# Editing a nanobody interface against YbaQ

## The starting interface

The starting design was a 123-residue nanobody, modelled with all three CDR loops against a largely helical surface of YbaQ, a putative bacterial HTH-type transcriptional regulator. All structures and binding outcomes described here were computed, and none came from an assay.

Target sequence: MLPTHRKPTLPGKILLEEFLEPLGISQSAFAAHLGGSWTQPKLSAIIHGKRSITEQIALDFSDALGMSPEFWLGLQSDVHLWEASQNRTKISRIRLPLTGRRTAKNHKTISI

Starting nanobody: EVQLVESGGGVVQPGGSLRLSCAASGFTSSIILMYWYRQAAGIERELIASIFKKGTTRYVDSVKGRFTISRDNSENTMYLQMNSLRAEDTGLYYCASHTFYLEGGTIVNQIYWGQGTLVTVSS

In silico complex, binder last:
């Protein structure tokens, strides 16, 4: 049985453990490679989940490592969706009329 | 050279289970990410599950809670445990892998594919 409330692995942990460590690249070296405004503290913030992967960050990681920006954003999206799901009221699925006819009873019908 | 070989496909009744295997050989560097895809007749191949070297997994919604991906890094083998099978799970199941290389000082990312193993779910 899968745990239904376990937080997904942070994208920064994936970056560190699945890419940088196996390739033998330090956080400082990776930040230096990325250049521009990148610093080891900024990278460390992403690794520890204190900073989210934005579209620009996903593009930078994609350029450097060869995975798509959608891959990096997807990992971040999993975390954001898990966080957003933790104290919400579910909205009912919209129901369409069965043969296109509404019942004669007094009820609200939501049409798309 | 590099090979991915799937096995474990077969015919099973709805509600049944199968376990697929993917044996990887010939790789000179670590396989970072492995995948299961499936392809039903007349439909594009779809990603259904993925697993990283350290064990992080991702699934598409249609298989969550029914399928479990795992890997044994010491044997370079990946598995897909498929439970509560449905007719719509019928298709050709492919293993794929991502590896990373240094080539001329540049990181190169390569995807490799297996030949597929057929899963048929029918009454």
């Amino acid at each position: 049985m899968l745990p239904t409330h376990r937080k997904p692995t942070l994208p920064g942990k994936i970056l560190l453990e699945e890419f940088l460590e196996p390739l033998g690249i330090s956080q400082s070296a990776f930040a230096a490679h990325l250049g521009g405004s990148w610093t080891q503290p900024k990278l460390s913030a992403i690794i520890h989940g204190k900073r989210s992967i934005t579209e620009q960050i996903a593009l930078d990681f994609s350029d450097a490592l060869g995975m798509s920006p959608e891959f990096w954003l997807g990992l971040q999206s999993d975390v954001h969706l898990w966080e957003a799901s933790q104290n919400r009221t579910k909205i009912s699925r919209i129901r369409l009329p069965l043969t296109g006819r509404r019942t004669a009873k007094n009820h609200k019908t939501i049409s798309i | 050279e590099v090979q991915l070989v799937e096995s474990g496909g077969g015919v099973v009744q709805p509600g049944g289970s199968l376990r697929l295997s993917c044996a990887a050989s010939g790789f000179t560097s670590s396989i970072i990410l492995m995948y299961w895809y499936r392809q039903a007749a007349g439909i594009e191949r779809e990603l259904i599950a993925s697993i990283f070297k350290k064990g992080t997994t991702r699934y598409v919604d249609s298989v969550k809670g029914r399928f479990t991906i795992s890997r044994d890094n010491s044997e370079n083998t990946m598995y897909l445990q498929m439970n509560s099978l449905r007719a719509e799970d019928t298709g050709l199941y492919y293993c794929a892998s991502h590896t990373f290389y240094l080539e001329g000082g540049t990181i190169v990312n390569q995807i490799y594919w297996g030949q597929g193993t057929l899963v048929t779910v029918s009454s």

Numbering runs sequentially along each chain and follows no antibody scheme. In CDR2, Phe52 lay against target Ile14, Glu18 and Phe71, while Lys54, Thr56 and Arg58 made polar contacts around it. In CDR1, Ile32 met target Glu18 and Phe19, and Leu33 met target Phe71. CDR3 reached target Phe19, Gly66 and Met67.

## The polar contacts of CDR2 and the flanking loops

The first step was T56S, at a threonine that hydrogen-bonded to target Thr9 and rested on target Ile14. In silico, the variant's affinity improved over the starting design, and the edit was carried forward. Ser56 kept the hydrogen bond and lay against Thr9 instead of Ile14, suggesting that the smaller residue fitted more comfortably beside its partner.

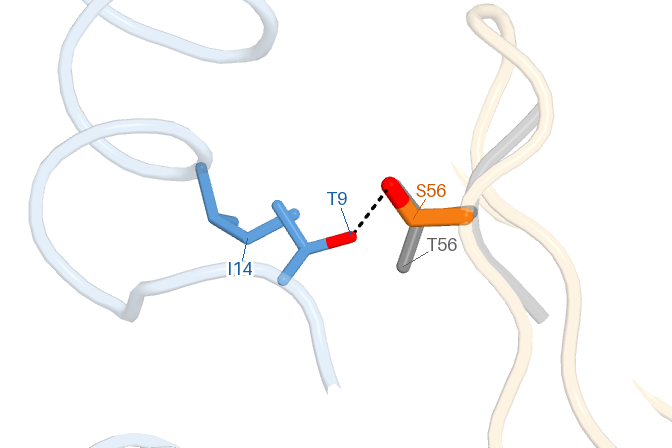
T56S beside target Thr9 and Ile14, with the old side chain in gray, the new one in orange and target residues in blue. Dashes in these pictures mark polar contacts in a single prediction; the discussion ignores those that don't recur across predictions.

S56E+H98D+N109F replaced that serine, a histidine touching target Met67 and an asparagine bonded to the backbone of target Gly66. After these edits, the binder was predicted to hold the target far more loosely than the best design so far. It could not be placed reliably. An acid beside the nonpolar methionine may have been costly, but no edit was isolated.

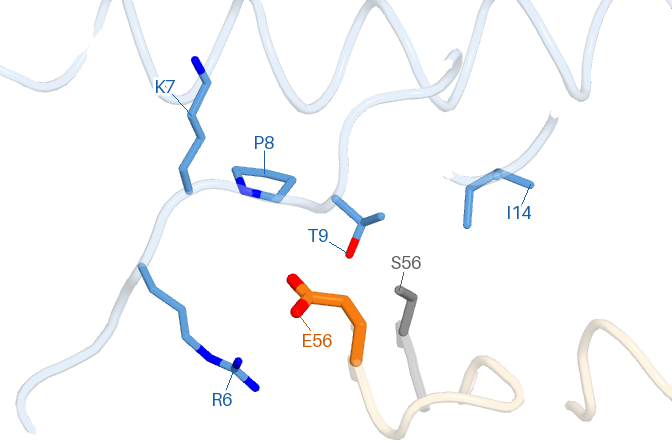
S56E with target Arg6, Lys7, Pro8, Thr9 and Ile14.

I32V shortened a side chain resting on target Glu18. The computed call was no difference, and Ile32 stayed. Valine only grazed Glu18, so that contact probably contributed little.

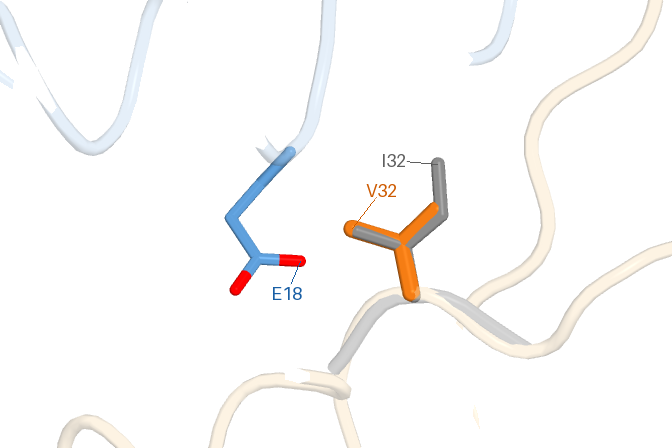
I32V beside target Glu18.

K54R+S56T+Q110K altered a lysine with a backbone hydrogen bond to target Glu18, the serine at target Thr9 and a glutamine with no steady partner. The prediction was that these edits might render the binder less potent at binding than the best design so far. Both hydrogen bonds survived, and Lys110 found no lasting contact. Thr56 lost the close packing against target Thr9, so undoing the first step plausibly explained some of the decline.

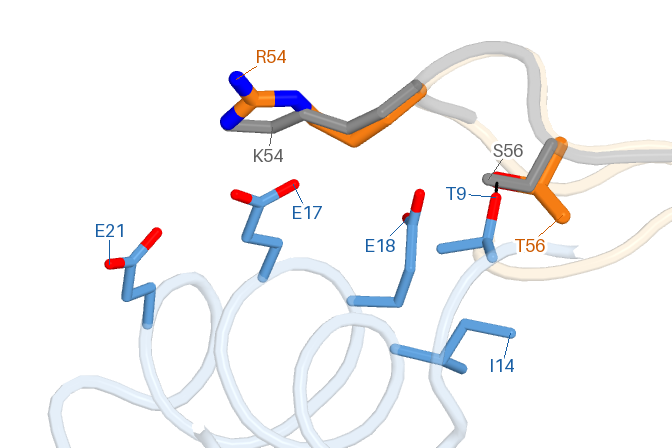
K54R and S56T among target Thr9, Ile14, Glu17, Glu18 and Glu21.

F100A removed a CDR3 ring that lay on target Phe19 and Met67. Should the binder carry this edit, the forecast ran, its affinity would hold steady, and the edit was set aside. Ala100 merely brushed target Leu23, but binder Leu102 and Ile107 gained contacts with target Leu23 and Leu65, respectively, perhaps compensating for the ring.

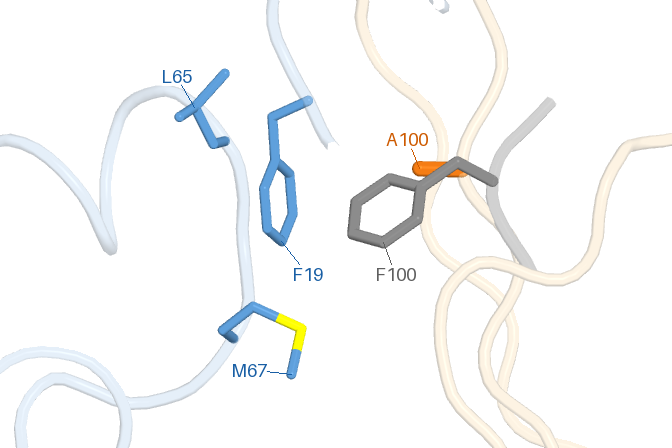
F100A with target Phe19, Leu65 and Met67.

I32H+K53M+R58H changed two residues bordering target Glu18, along with an arginine that lay on target Leu75 and formed a salt bridge with target Asp78. For this combination, the model expected binding to fall steeply. No dependable pose emerged. Histidine is shorter than arginine and mostly neutral, so a lost salt bridge was one possible cause.

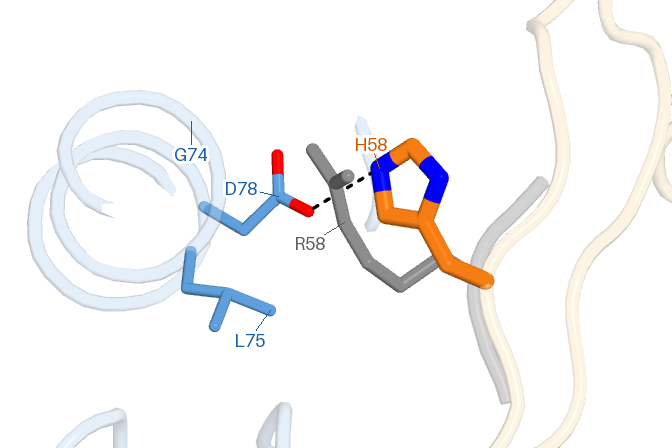
R58H near target Gly74, Leu75 and Asp78.

R58N changed only that arginine at target Leu75 and Asp78. In silico, affinity declined sharply relative to the best design so far. Asn58 scarcely reached Asp78 and left Leu75 altogether, implying that the site needed arginine's length, its positive charge or both.

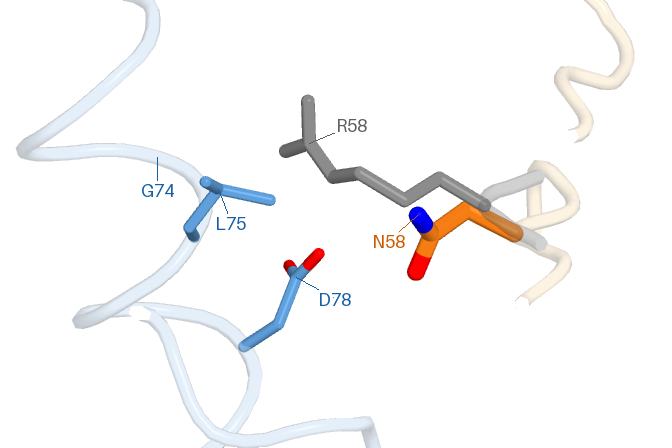
R58N near target Gly74, Leu75 and Asp78.

I32Y put an aromatic ring in place of the isoleucine at target Glu18. After this edit, the modelled binder held on more loosely than the best design so far. Despite its size, Tyr32 made only glancing contact with Glu18. Since valine had been tolerated with similarly little contact, bulk was the likelier problem.

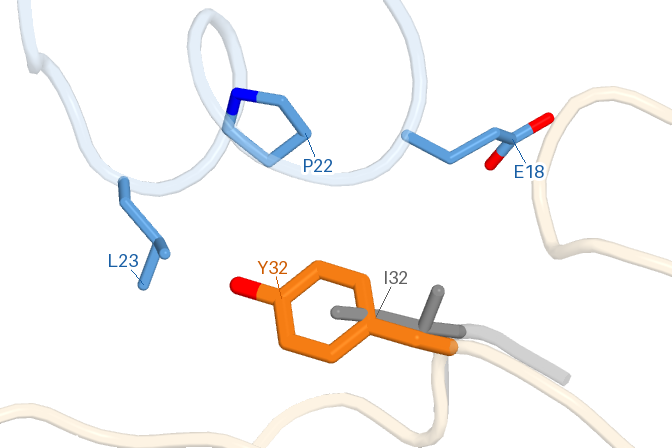
I32Y with target Glu18, Pro22 and Leu23.

Y35V+K54H replaced a tyrosine that skimmed target Met67 and the lysine lying against target Glu18. The calculation suggested that the pair might leave the binder far less potent at binding. The pose was too uncertain to interpret. Losing a positive charge beside the target's glutamates could have mattered, as could shrinking residue 35.

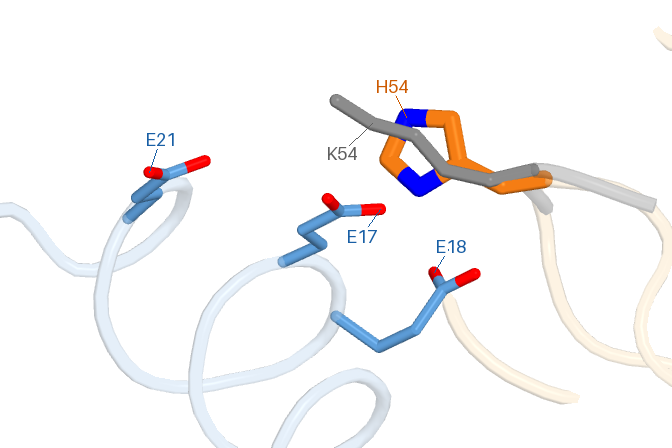
K54H beside target Glu17, Glu18 and Glu21.

## CDR3 and the surface around target Leu23

Y35E+L102F changed the same tyrosine near target Met67 and a CDR3 leucine that had no steady contact. Should the binder carry both, its affinity was expected to rise, and they joined T56S in the best design so far. Phe102 settled against target Leu23, whereas Glu35 had no stable partner on the target. The added hydrophobic contact offered a plausible explanation, although neither edit was tested alone.

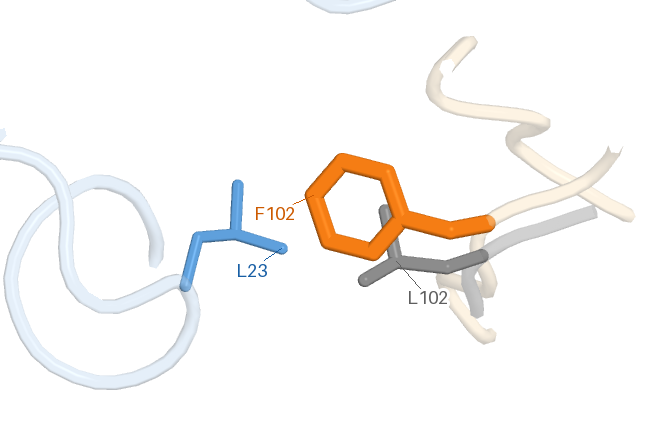
L102F beside target Leu23.

I32V+K53N+F100A came next. In the updated design, Ile32 touched target Phe19, Lys53 grazed target Glu18, and Phe100 lay among target Phe19, Leu23 and Leu65. For these edits, the model expected binding to rise, and all three were kept. Val32 still met target Phe19, Asn53 made a backbone hydrogen bond to target Glu18, and Ala100 only brushed target Leu23.

Elsewhere, binder Phe102 reached target Ile25 and binder Asn109 bonded to the backbone of target Leu65, while binder Lys54 lost a salt bridge to target Glu21. I32V and F100A had each been neutral earlier, so the gain may have come from Asn53, or from CDR3 settling differently once Phe102 was present.

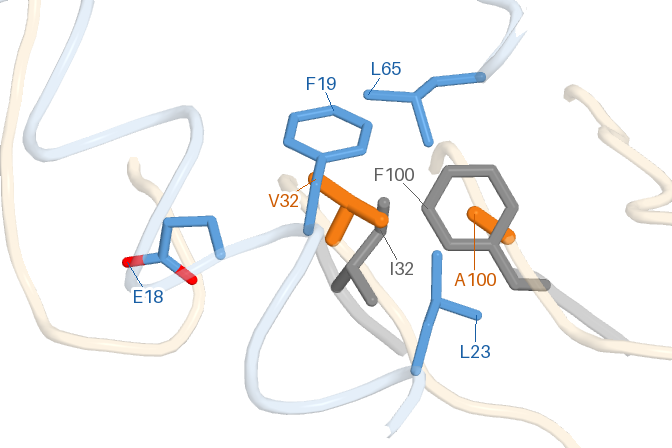
F100A and I32V among target Glu18, Phe19, Leu23 and Leu65.

Q110E placed an acid at a position without a steady target contact. In silico, affinity was on par with the best design so far, which retained Gln110. The glutamate also stayed unengaged, probably explaining its lack of effect.

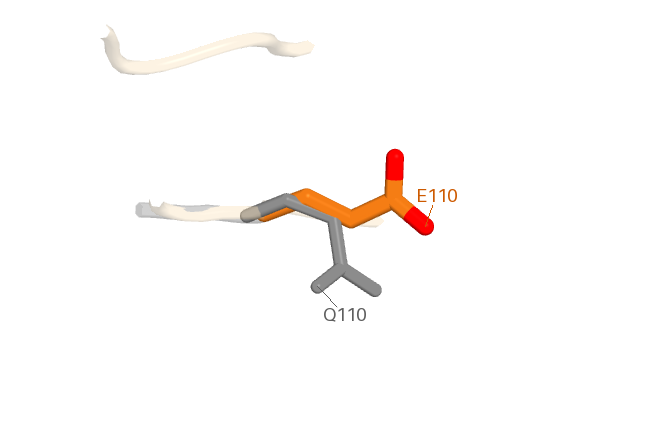
Q110E, with no target residue near enough to be drawn.

## The patch around target Ile14 and Phe71

F52W enlarged the ring that lay against target Ile14, Glu18, Phe71 and Leu75. After this edit, the binder was predicted to grip far more loosely than the best design so far. Trp52 exchanged target Leu75 for Phe19, which binder Val32 ceased to touch. Binder Lys54 regained its salt bridge and binder Ile107 reached target Leu23, but the larger ring appeared to have disturbed the overall fit.

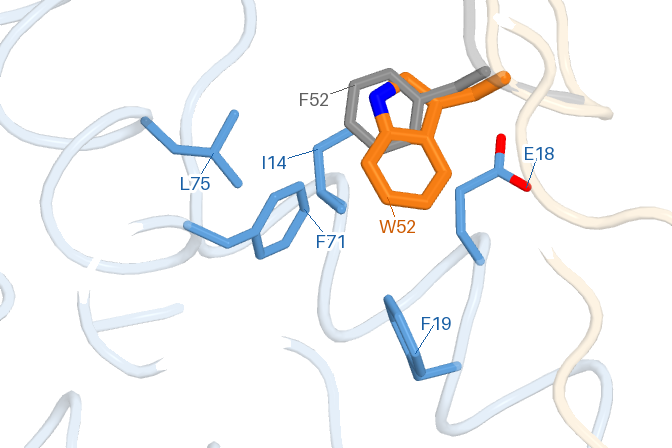
F52W among target Ile14, Glu18, Phe19, Phe71 and Leu75.

F52N replaced the same ring with a small amide. The computed call was far worse binding. No trustworthy pose was found, consistent with a short polar group failing to cover this mostly hydrophobic patch.

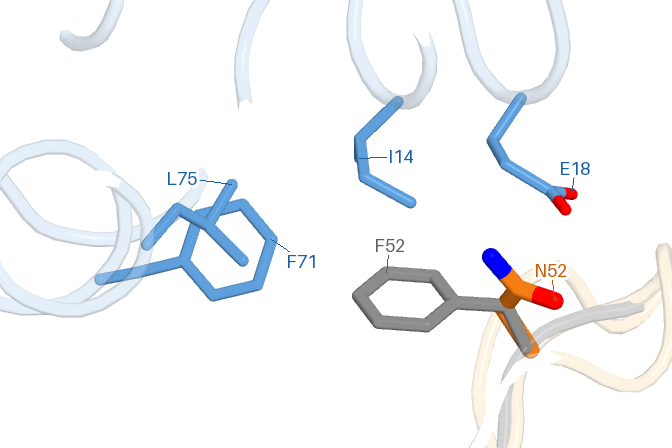
F52N overlaid on the earlier design's pose, with target Ile14, Glu18, Phe71 and Leu75.

F52H offered those target residues a smaller, more polar ring. The prediction indicated that it might render the binder far less potent at binding than the best design so far. Its placement was unresolved, and aromatic character alone was apparently insufficient.

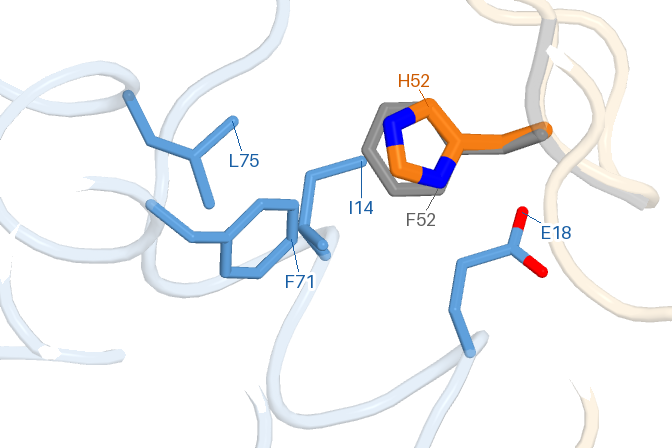
F52H overlaid on the earlier design's pose, with target Ile14, Glu18, Phe71 and Leu75.

F52H+S56Y+H98V combined that edit with changes to the serine bonded to target Thr9 and the histidine on target Met67. Should the binder carry all three, its affinity was expected to fall greatly. The model gave no reliable arrangement. F52H alone had caused a large decline, so little could be inferred about its companions.

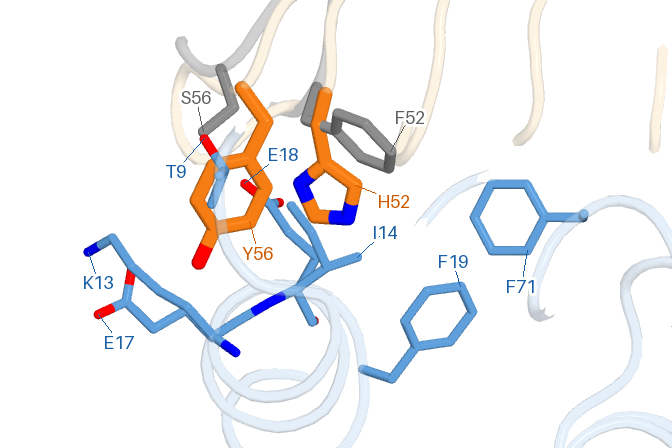
F52H and S56Y superimposed on the earlier design's pose, near target Thr9, Ile14, Glu18 and Phe71.

L33H+N53Y replaced a leucine resting on target Met67 and the asparagine bonded to target Glu18. For this pair, the model expected binding to fall far below that of the best design so far. No contacts could be assigned with confidence. Polarity beside the methionine or crowding near the glutamate might have been responsible.

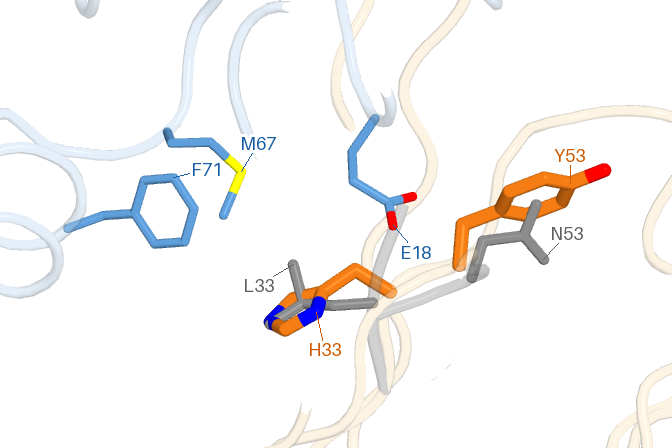
L33H and N53Y superimposed on the earlier design's pose, with target Glu18, Met67 and Phe71.

## The interface as a whole

The best design overall carried I32V+Y35E+K53N+T56S+F100A+L102F. It was predicted to bind far better than the starting nanobody, through a confidently modelled interface.

Final nanobody: EVQLVESGGGVVQPGGSLRLSCAASGFTSSIVLMEWYRQAAGIERELIASIFNKGSTRYVDSVKGRFTISRDNSENTMYLQMNSLRAEDTGLYYCASHTAYFEGGTIVNQIYWGQGTLVTVSS

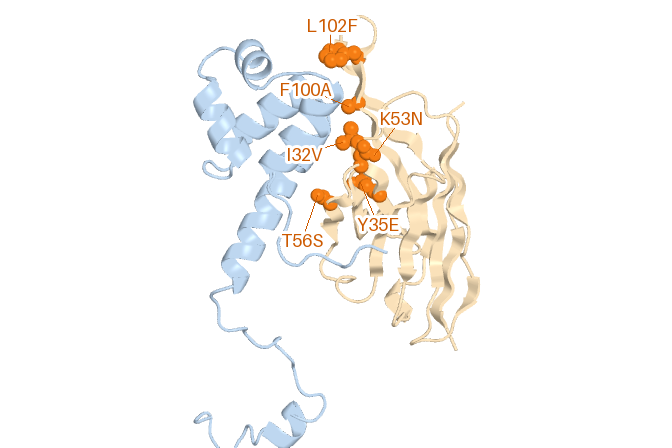
The final complex, with the target in pale blue, the binder in pale orange and side chains that differ from the start as orange spheres.

The predictions favored a binder anchored by CDR2, with phenylalanine at 52 on the patch around target Ile14 and Phe71 and a long, positive arginine at 58 reaching target Asp78. Serine at 56 suited target Thr9 better than threonine did, while binder Asn53 and Lys54 supplied backbone hydrogen bonds to target Glu18.

Around this core, the favored design covered the target's nonpolar surface: binder Val32 met target Phe19, binder Leu33 and His98 met target Met67, and binder Ile107 met target Leu65. A small residue at binder position 100 accompanied an aromatic one at 102, which covered target Leu23 and Ile25. These assignments were less certain, as they rested mainly on modelled contacts and combined edits.

The predictions argued most clearly against a larger or more polar residue at binder position 52, a short neutral one at 58 and a bulky ring at 32.